# Redesigning an antibody against a rhodanese domain-containing protein

The target is a rhodanese domain-containing protein from Pseudomonadota: MRTLILCVVLWLSSSLVASEKPYAPESLPGATILTAEEVISLILANPDLIVIDSRKKTEYIKGHIEGAINILNTELLLEDLDLLVPDRTTALLFYCNGLRCLRSSDSITRVVGWGYTNIYWFRGGWKEWTEKRLPVVTE

The starting antibody Fv, numbered sequentially along each chain: VH: QVQLVQSGAEVKKPGASVKVSCKAFGYTFTNHYIHWVRQAPGQGLEWVGWINADSGETNYAQKFQGRVTMTRDTSISTAYMELSRLRSDDTAVYYCARDSKALGALAIWGQGTMVTVSS VL: DIQMTQSPSSVSASVGDRVTIACRASESIGTSLNWYQQRPGKAPQLLIYAASNLLSGVPSRFSGSGSGTDFTLTINSLQPEDFATYYCQQSYSSSWTFGGGTKLEIK

Predicted complex (target, then binder):
Amino acid sequence: MRTLILCVVLWLSSSLVASEKPYAPESLPGATILTAEEVISLILANPDLIVIDSRKKTEYIKGHIEGAINILNTELLLEDLDLLVPDRTTALLFYCNGLRCLRSSDSITRVVGWGYTNIYWFRGGWKEWTEKRLPVVTE
Amino acid sequence: QVQLVQSGAEVKKPGASVKVSCKAFGYTFTNHYIHWVRQAPGQGLEWVGWINADSGETNYAQKFQGRVTMTRDTSISTAYMELSRLRSDDTAVYYCARDSKALGALAIWGQGTMVTVSS
Amino acid sequence: DIQMTQSPSSVSASVGDRVTIACRASESIGTSLNWYQQRPGKAPQLLIYAASNLLSGVPSRFSGSGSGTDFTLTINSLQPEDFATYYCQQSYSSSWTFGGGTKLEIK
């Protein structure tokens, strides 16, 4: 009886570890991960590329990749994307803040599930872009 | 496939009310706001207001405050606009249109409903 | 309410011409500015959202520019189907407003 009570108390005490924001997945089915340099090459090579900034509007207006459209992952709906990008083979590039931002990976998971087949992921995101002092556009 | 279909033309006398319907097809009705926009003959577009199809929350242009009521029935994916105490300058085509948070614009429009107010 | 002023109110042009239509907001609206085309007897159609983004299927001869208070719609090499009325509209505030329209007529 005494040993069972001590084990329960110890187990409850050890379960109070603070949660941390996890890293975004290291890969996603149906998406090709790009570095910032590869994003530049893709933009230059593909004038029909649609770049989707998955960050909050307040972050987007302070700076974003030129030509990027701001769509938060929770606001990304099939019926809207069909209006913007009716051809499911059109190249789409997603980014958010960086390696601990789950919004662009959630957006990609949605669009792959909807049958979009040409998906790129700038996983290093806004943090990598700005650390490399690459071009920024503001509103 | 995405479509808004409005009720037919109405002829009303001054002082009456009119209720126009807007049935949505091909998308999840509660994901978007429905806006109402009117156009008097030979005139420009005039925003009347919006309704959040999910919550039923509304926002009306100041000009229509107190005379317009926007409602919806989510079970039949239909929005309504009722305009009361009609006068001859309310004669117009009334459009419903769907917004999109991602666009911030009205990409889908109904065919319009002509409302004629004459004595 | 944010007032939207379009100029000119009408313009006469020929097929092949370049036309520029201006829209001014009474206060800064960032890039929350949309352009619509309306042909006679038809519902308006969205052309451009967020000042400069063409909706899919809109011909590339249409372009939009501007931010803050001053915006421009440009139509390069007018086609017969472009003779219509054009409206700007702000979506910055919760109460949306349209410009007065610009009627583009064949010369």

Nothing here was measured: every structure and outcome is a computed prediction.

## Light Y49W

What does tryptophan do in place of framework residue light Tyr49, which has no reliable contacts because the starting antibody cannot be placed with confidence?

It is predicted to boost binding, and this becomes the working design. Light Trp49 rests against target Ile69 and Leu84, whose hydrophobic side chains its larger ring probably covers better.

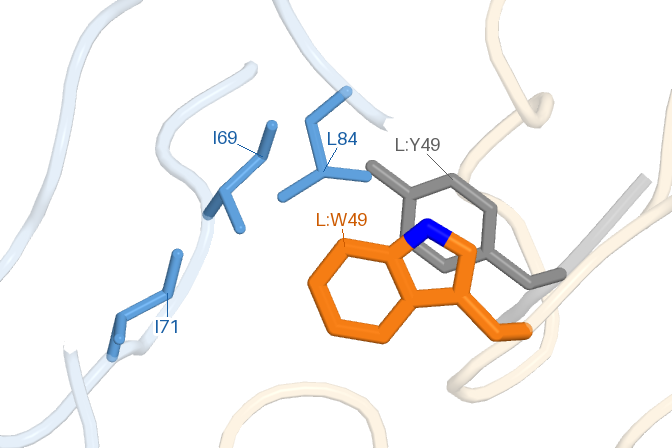
Light Y49W, with the old side chain in gray, the new one in orange, and target Ile69, Ile71 and Leu84 in blue. Only one of the repeated predictions is pictured each time, with dashes for its possible hydrogen bonds; the text counts only contacts that most of the models share.

## Heavy R98H + A102P

Heavy Arg98 forms a salt bridge with target Asp80, and heavy Ala102 touches target Ile71. How do histidine and proline fare at these CDR-H3 positions?

The modelled interaction gets much weaker, and no reliable pose remains. Histidine is shorter and mostly neutral, so it probably loses the bridge, while proline may distort the loop.

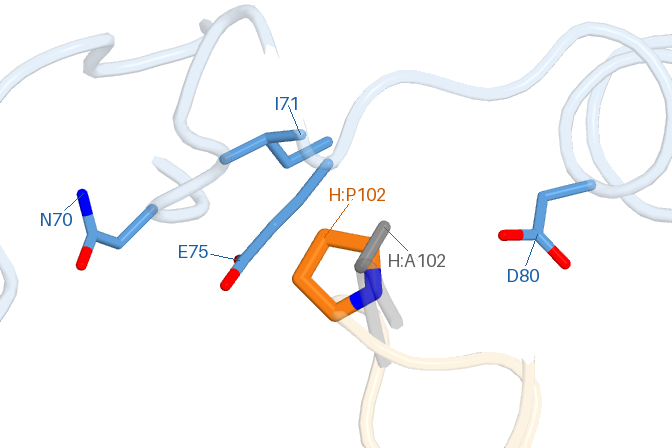
Heavy A102P near target Asn70, Ile71, Glu75 and Asp80.

## Heavy K101E + A102H

What if heavy Lys101, lying against target Glu75, becomes glutamate, while heavy Ala102, on target Ile71, becomes histidine?

The predicted effect is strongly negative, and the antibody's placement turns uncertain. Glutamate may be repelled by this acidic surface, and histidine may not fit where alanine does.

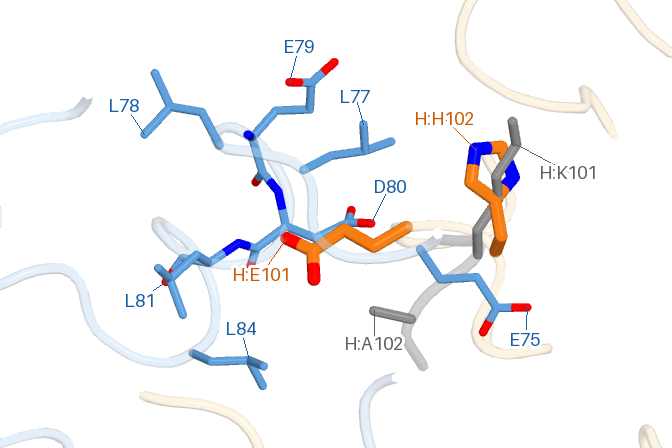
Heavy K101E + A102H overlaid on the earlier pose, near target Glu75, Glu79 and Asp80.

## Heavy N31R + L103I

Heavy Asn31 in CDR-H1 hydrogen-bonds to target Glu79, and heavy Leu103 in CDR-H3 contacts target Leu84. What happens with arginine and isoleucine?

This design is expected to be a much weaker binder, with no settled pose. Arginine suits the charge but may be too long, and isoleucine's branch near the backbone may upset packing.

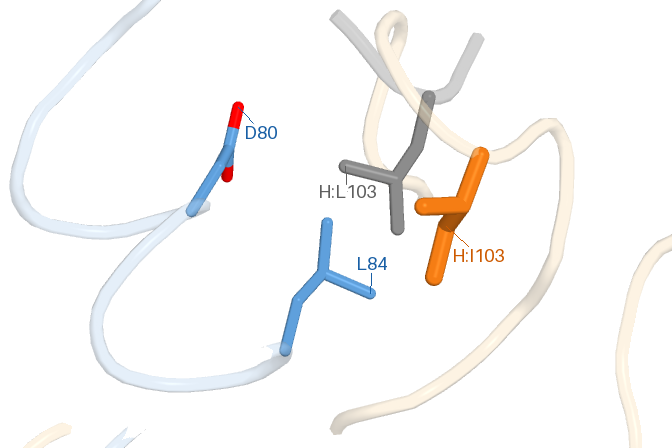
Heavy L103I near target Asp80 and Leu84.

## Heavy R98E + L103G

What comes of putting glutamate at heavy Arg98, the partner of target Asp80, and glycine at heavy Leu103, which sits on target Leu84?

The pair is predicted to diminish binding sharply, leaving no dependable pose. One swap likely turns attraction into repulsion, while the other removes a hydrophobic side chain.

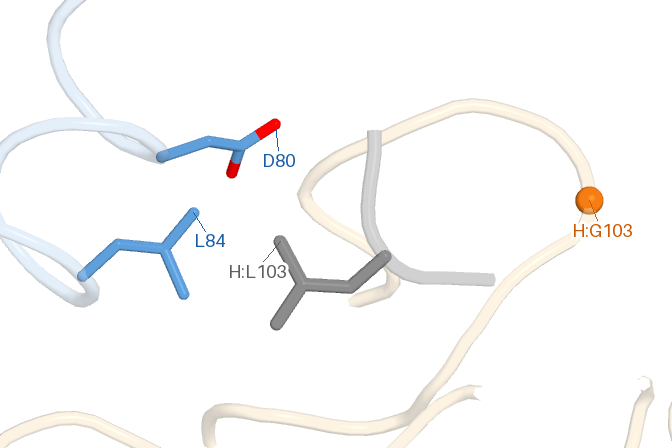
Heavy L103G overlaid on the earlier pose, near target Asp80 and Leu84.

## Heavy A102R + light S56M

Heavy Ala102 meets target Ile71, and light Ser56 in CDR-L2 meets target Pro86. How does the interface respond to arginine and methionine?

The modelled interaction gets weaker, and the new contacts cannot be trusted. Both swaps replace a small side chain with a long one, so crowding at either site is plausible.

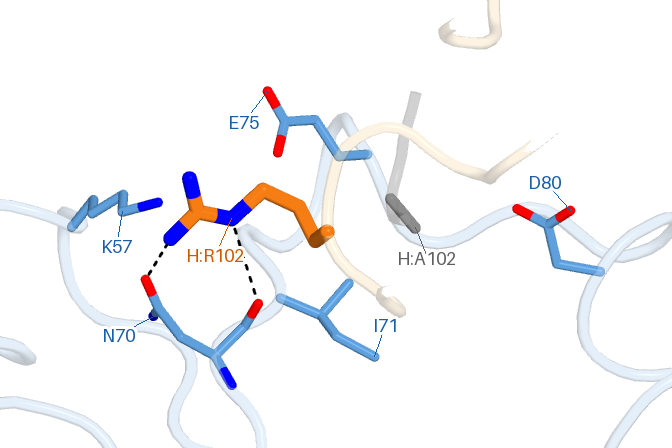
Heavy A102R near target Ile71, Glu75 and Asp80.

## Heavy N31R + light N53Y

Heavy Asn31 bonds to target Glu79, while light Asn53 in CDR-L2 only grazes target Ile69. What if they become arginine and tyrosine?

The predicted effect is negative, and the pose is unclear. Both designs with heavy Arg31 have lost ground, which casts suspicion on it, though neither tests it alone.

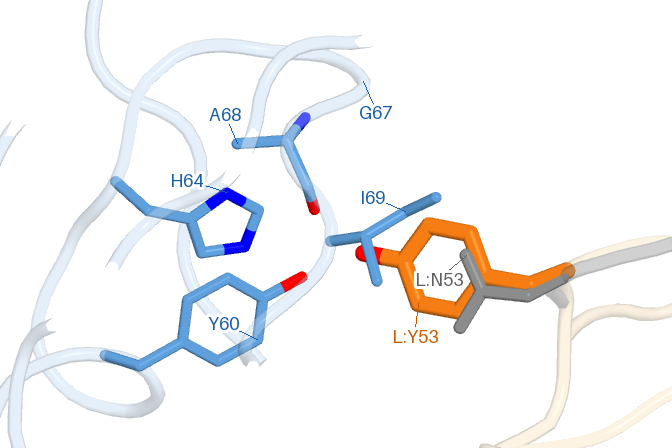
Light N53Y overlaid on the earlier pose, near target Tyr60, Gly67 and Ile69.

## Heavy S100F

Heavy Ser100 in CDR-H3 nestles against target Asp80 and hydrogen-bonds to it. What does phenylalanine do here?

It is predicted to diminish binding greatly, and the antibody loses its defined position. The ring cannot make serine's hydrogen bond and, in this design's surroundings, apparently finds nothing to compensate.

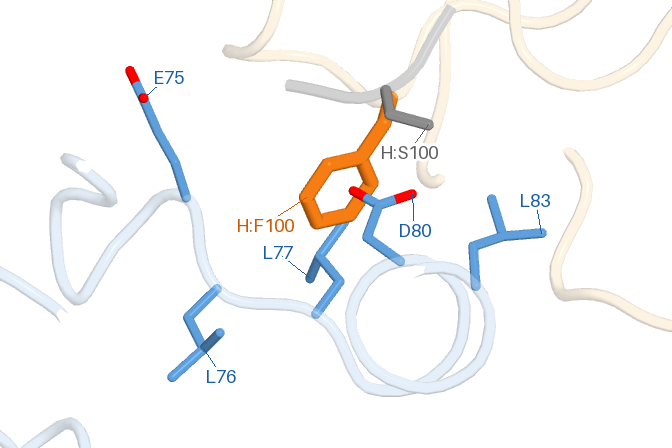
Heavy S100F overlaid on the earlier pose, near target Leu77, Asp80 and Leu83.

## Heavy H32S + S100K

Heavy His32 in CDR-H1 hydrogen-bonds to target Glu79, as heavy Ser100 does to target Asp80. How do serine and lysine compare?

The modelled interaction gets far weaker, with no reliable pose. Serine may be too short to replace histidine, and lysine may be unable to position its charge usefully.

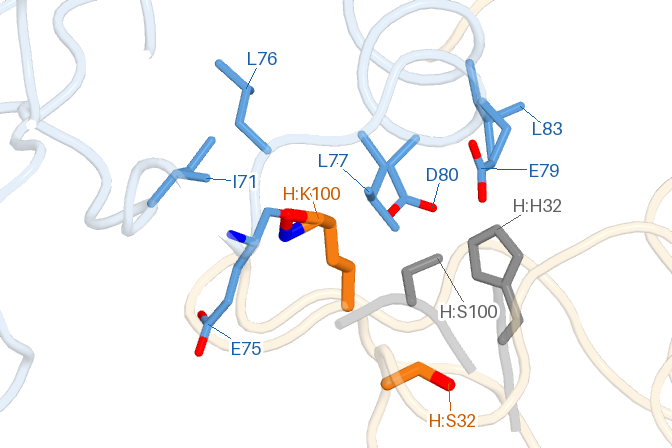
Heavy H32S + S100K near target Glu75, Glu79 and Asp80.

## Heavy R98K + A102Y

What if lysine replaces heavy Arg98, bridged to target Asp80, and tyrosine replaces heavy Ala102, beside target Ile71?

The result is expected to be a much weaker binder, and its placement is unresolved. Lysine keeps the charge but lacks arginine's reach and forked tip. Tyrosine could equally be responsible, since every design replacing heavy Ala102 has fallen behind.

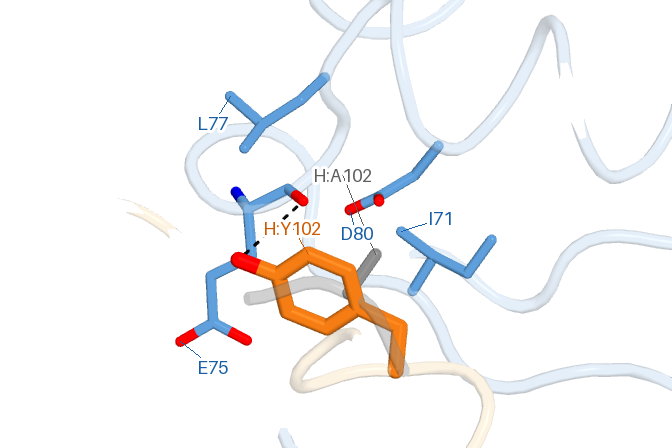
Heavy A102Y near target Ile71, Glu75, Leu77 and Asp80.

## Heavy A105V + light S32K

The working design still carries only light Y49W. Neither heavy Ala105 in CDR-H3 nor light Ser32 in CDR-L1 touches the target steadily, so what do valine and lysine change?

Together they are predicted to boost binding, and both are kept. Heavy Val105 reaches target Leu84, light Lys32 brushes target Tyr60 and Glu139, and the backbone of heavy Thr28 gains a hydrogen bond to target Glu79. Extra hydrophobic packing, complementary charge or both may be at work.

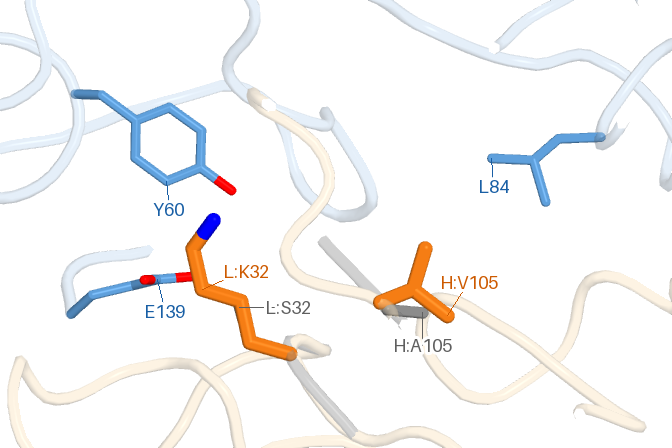
Heavy A105V + light S32K near target Tyr60, Leu84 and Glu139, with the old binder overlaid on the new pose.

## Light I29V + W49Y

Light Ile29 in CDR-L1 skims target Glu139, while light Trp49 now covers target Ile50, Ile69, Leu84 and Val85. What happens with valine and the original tyrosine?

The predicted effect is negative. Light Val29 keeps its faint contact, but light Tyr49 reaches only target Ile69 and Leu84. Hydrogen bonds shuffle elsewhere, and light Tyr92 lets go of target Glu139. The smaller ring is the likelier cause, given the earlier result for Y49W alone.

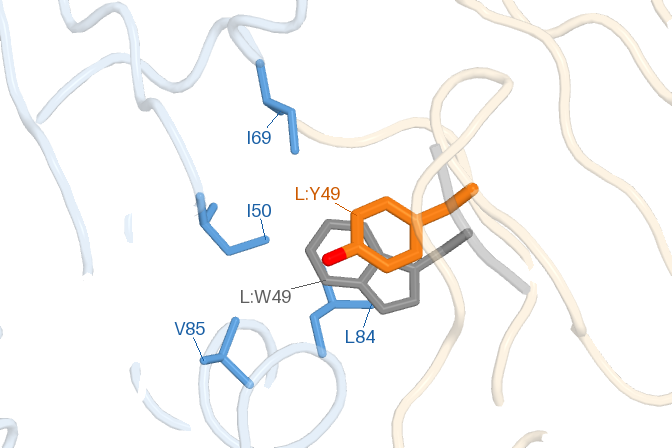
Light W49Y near target Ile50, Ile69, Leu84 and Val85.

## Heavy S100F + light S52K

Heavy Ser100 still bonds to target Asp80, and light Ser52 in CDR-L2 has no steady partner. How do phenylalanine and lysine fare together?

The modelled interaction gets stronger, and both swaps join the working design. Heavy Phe100 lies against target Asp80, Leu83 and Leu84, while light Lys52 touches target Pro47 and hydrogen-bonds to its backbone.

Light Lys32 gains a hydrogen bond to target Tyr60 and a salt bridge to target Glu139, and heavy Asn31 meets target Leu77. In exchange, heavy Thr28 and His32 lose their bonds to target Glu79, and heavy Ala102 leaves target Ile71.

S100F alone was strongly negative in the earlier prediction, so context matters. Light Lys52, the previously kept pair or both may shift the fit enough to accommodate the ring.

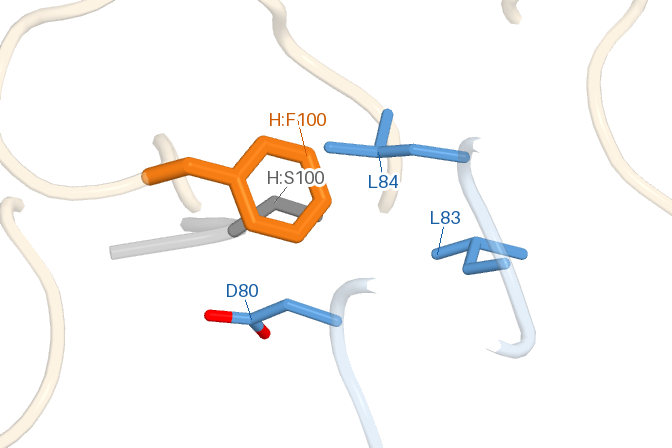
Heavy S100F near target Asp80, Leu83 and Leu84.

## Heavy H32K + light W49Y

Heavy His32 now hydrogen-bonds to target Asp80. Light Trp49 covers target Ile50, Ile69 and Leu84 and bonds to that leucine's backbone. What if they become lysine and tyrosine?

The pair is predicted to diminish binding severely, leaving no trustworthy pose. Losing tryptophan's broad ring and its NH donor probably contributes, though the lysine may too.

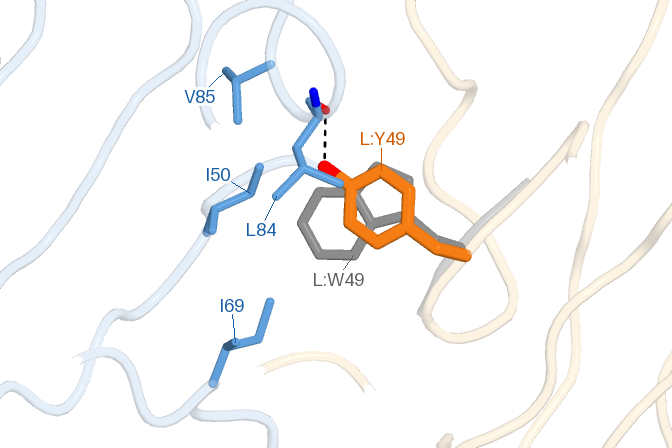
Light W49Y beside target Ile50, Ile69, Leu84 and Val85.

## Heavy H32K + A53P

What happens when lysine replaces heavy His32, bonded to target Asp80, and proline replaces heavy Ala53, a CDR-H2 residue with no steady target contact?

This design is expected to be a weaker binder. Heavy Lys32 forms a salt bridge with target Asp80, heavy Pro53 stays out of contact, and heavy Asn31 loses target Leu77. These contacts do not clearly explain the decline, but a new salt bridge evidently guarantees nothing.

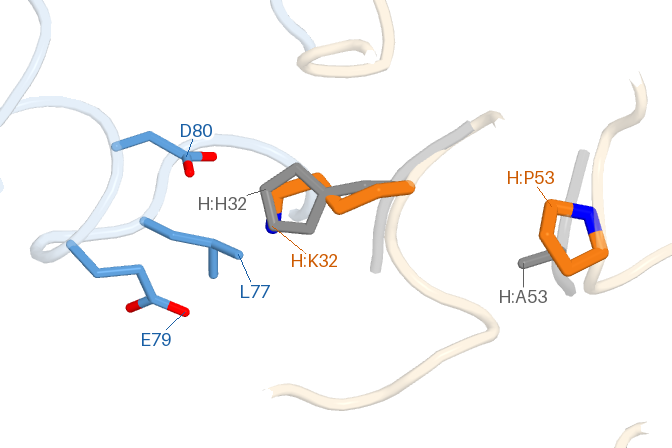
Heavy H32K + A53P with target Leu77, Glu79 and Asp80.

## Heavy Y27W + light Y92F

Heavy Tyr27 in CDR-H1 just reaches target Glu79. Light Tyr92 in CDR-L3 leans on target Glu139 and hydrogen-bonds to the backbone of target Thr138. What do tryptophan and phenylalanine do?

The predicted effect is about neutral, so neither swap is kept. Heavy Trp27 stays peripheral, and light Phe92 retains the packing without the hydrogen bond, suggesting that the hydroxyl matters little.

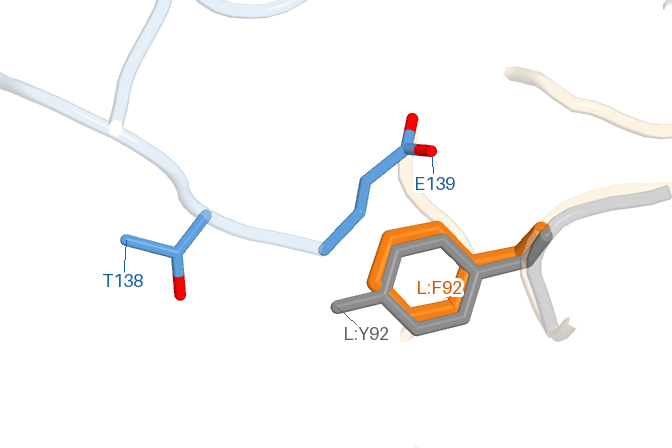
Light Y92F near target Thr138 and Glu139.

## Heavy S100F + A105V with light S32K + Y49W + S52K

The best design is the one reached with heavy S100F + light S52K. It carries five swaps, has a confidently modelled interface and is expected to be a much stronger binder than the start.

Its sequence: VH: QVQLVQSGAEVKKPGASVKVSCKAFGYTFTNHYIHWVRQAPGQGLEWVGWINADSGETNYAQKFQGRVTMTRDTSISTAYMELSRLRSDDTAVYYCARDFKALGVLAIWGQGTMVTVSS VL: DIQMTQSPSSVSASVGDRVTIACRASESIGTKLNWYQQRPGKAPQLLIWAAKNLLSGVPSRFSGSGSGTDFTLTINSLQPEDFATYYCQQSYSSSWTFGGGTKLEIK

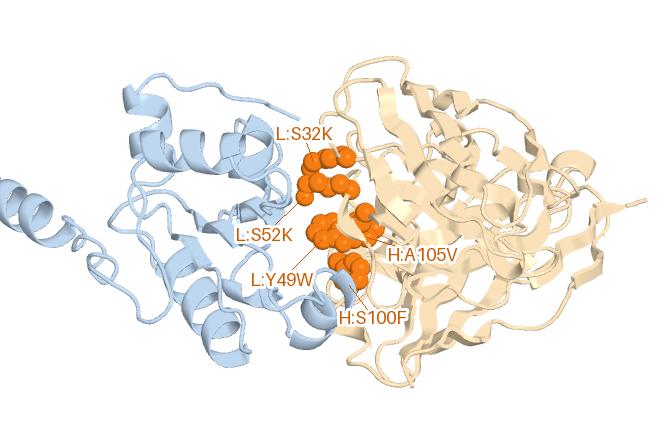
The whole final complex, with the target in pale blue, the binder in pale orange and the changed side chains as orange spheres.

## What this target wants from a binder

The predictions favor hydrophobic coverage of target Ile50, Ile69, Leu83 and Leu84. Light Trp49 has the clearest support, joined by light Leu55 and heavy Phe100, though the phenylalanine is favored only alongside the other kept swaps. Heavy Leu103 ends up covering target Ile71. Heavy Val105 arrives in a favorable pair but has no steady contact in the final model.

Polar and positive side chains suit the surrounding surface. Heavy Arg98 and His32 hold target Asp80, heavy Lys101 meets target Glu75, and light Lys32 bridges to target Glu139 despite the like charge of nearby target Lys57. Light Lys52 and Ser56 bond to the target's backbone, and either tyrosine or phenylalanine seems to serve at light position 92.

The predictions argue against shrinking light Trp49. Designs replacing heavy Asn31, His32, Arg98, Lys101, Ala102 or Leu103 also fall behind, although those swaps all come in pairs, so individual blame is uncertain. Positive charge placed near an acidic residue is not enough by itself: the added lysines that stay both replace serines that had no steady contact to lose.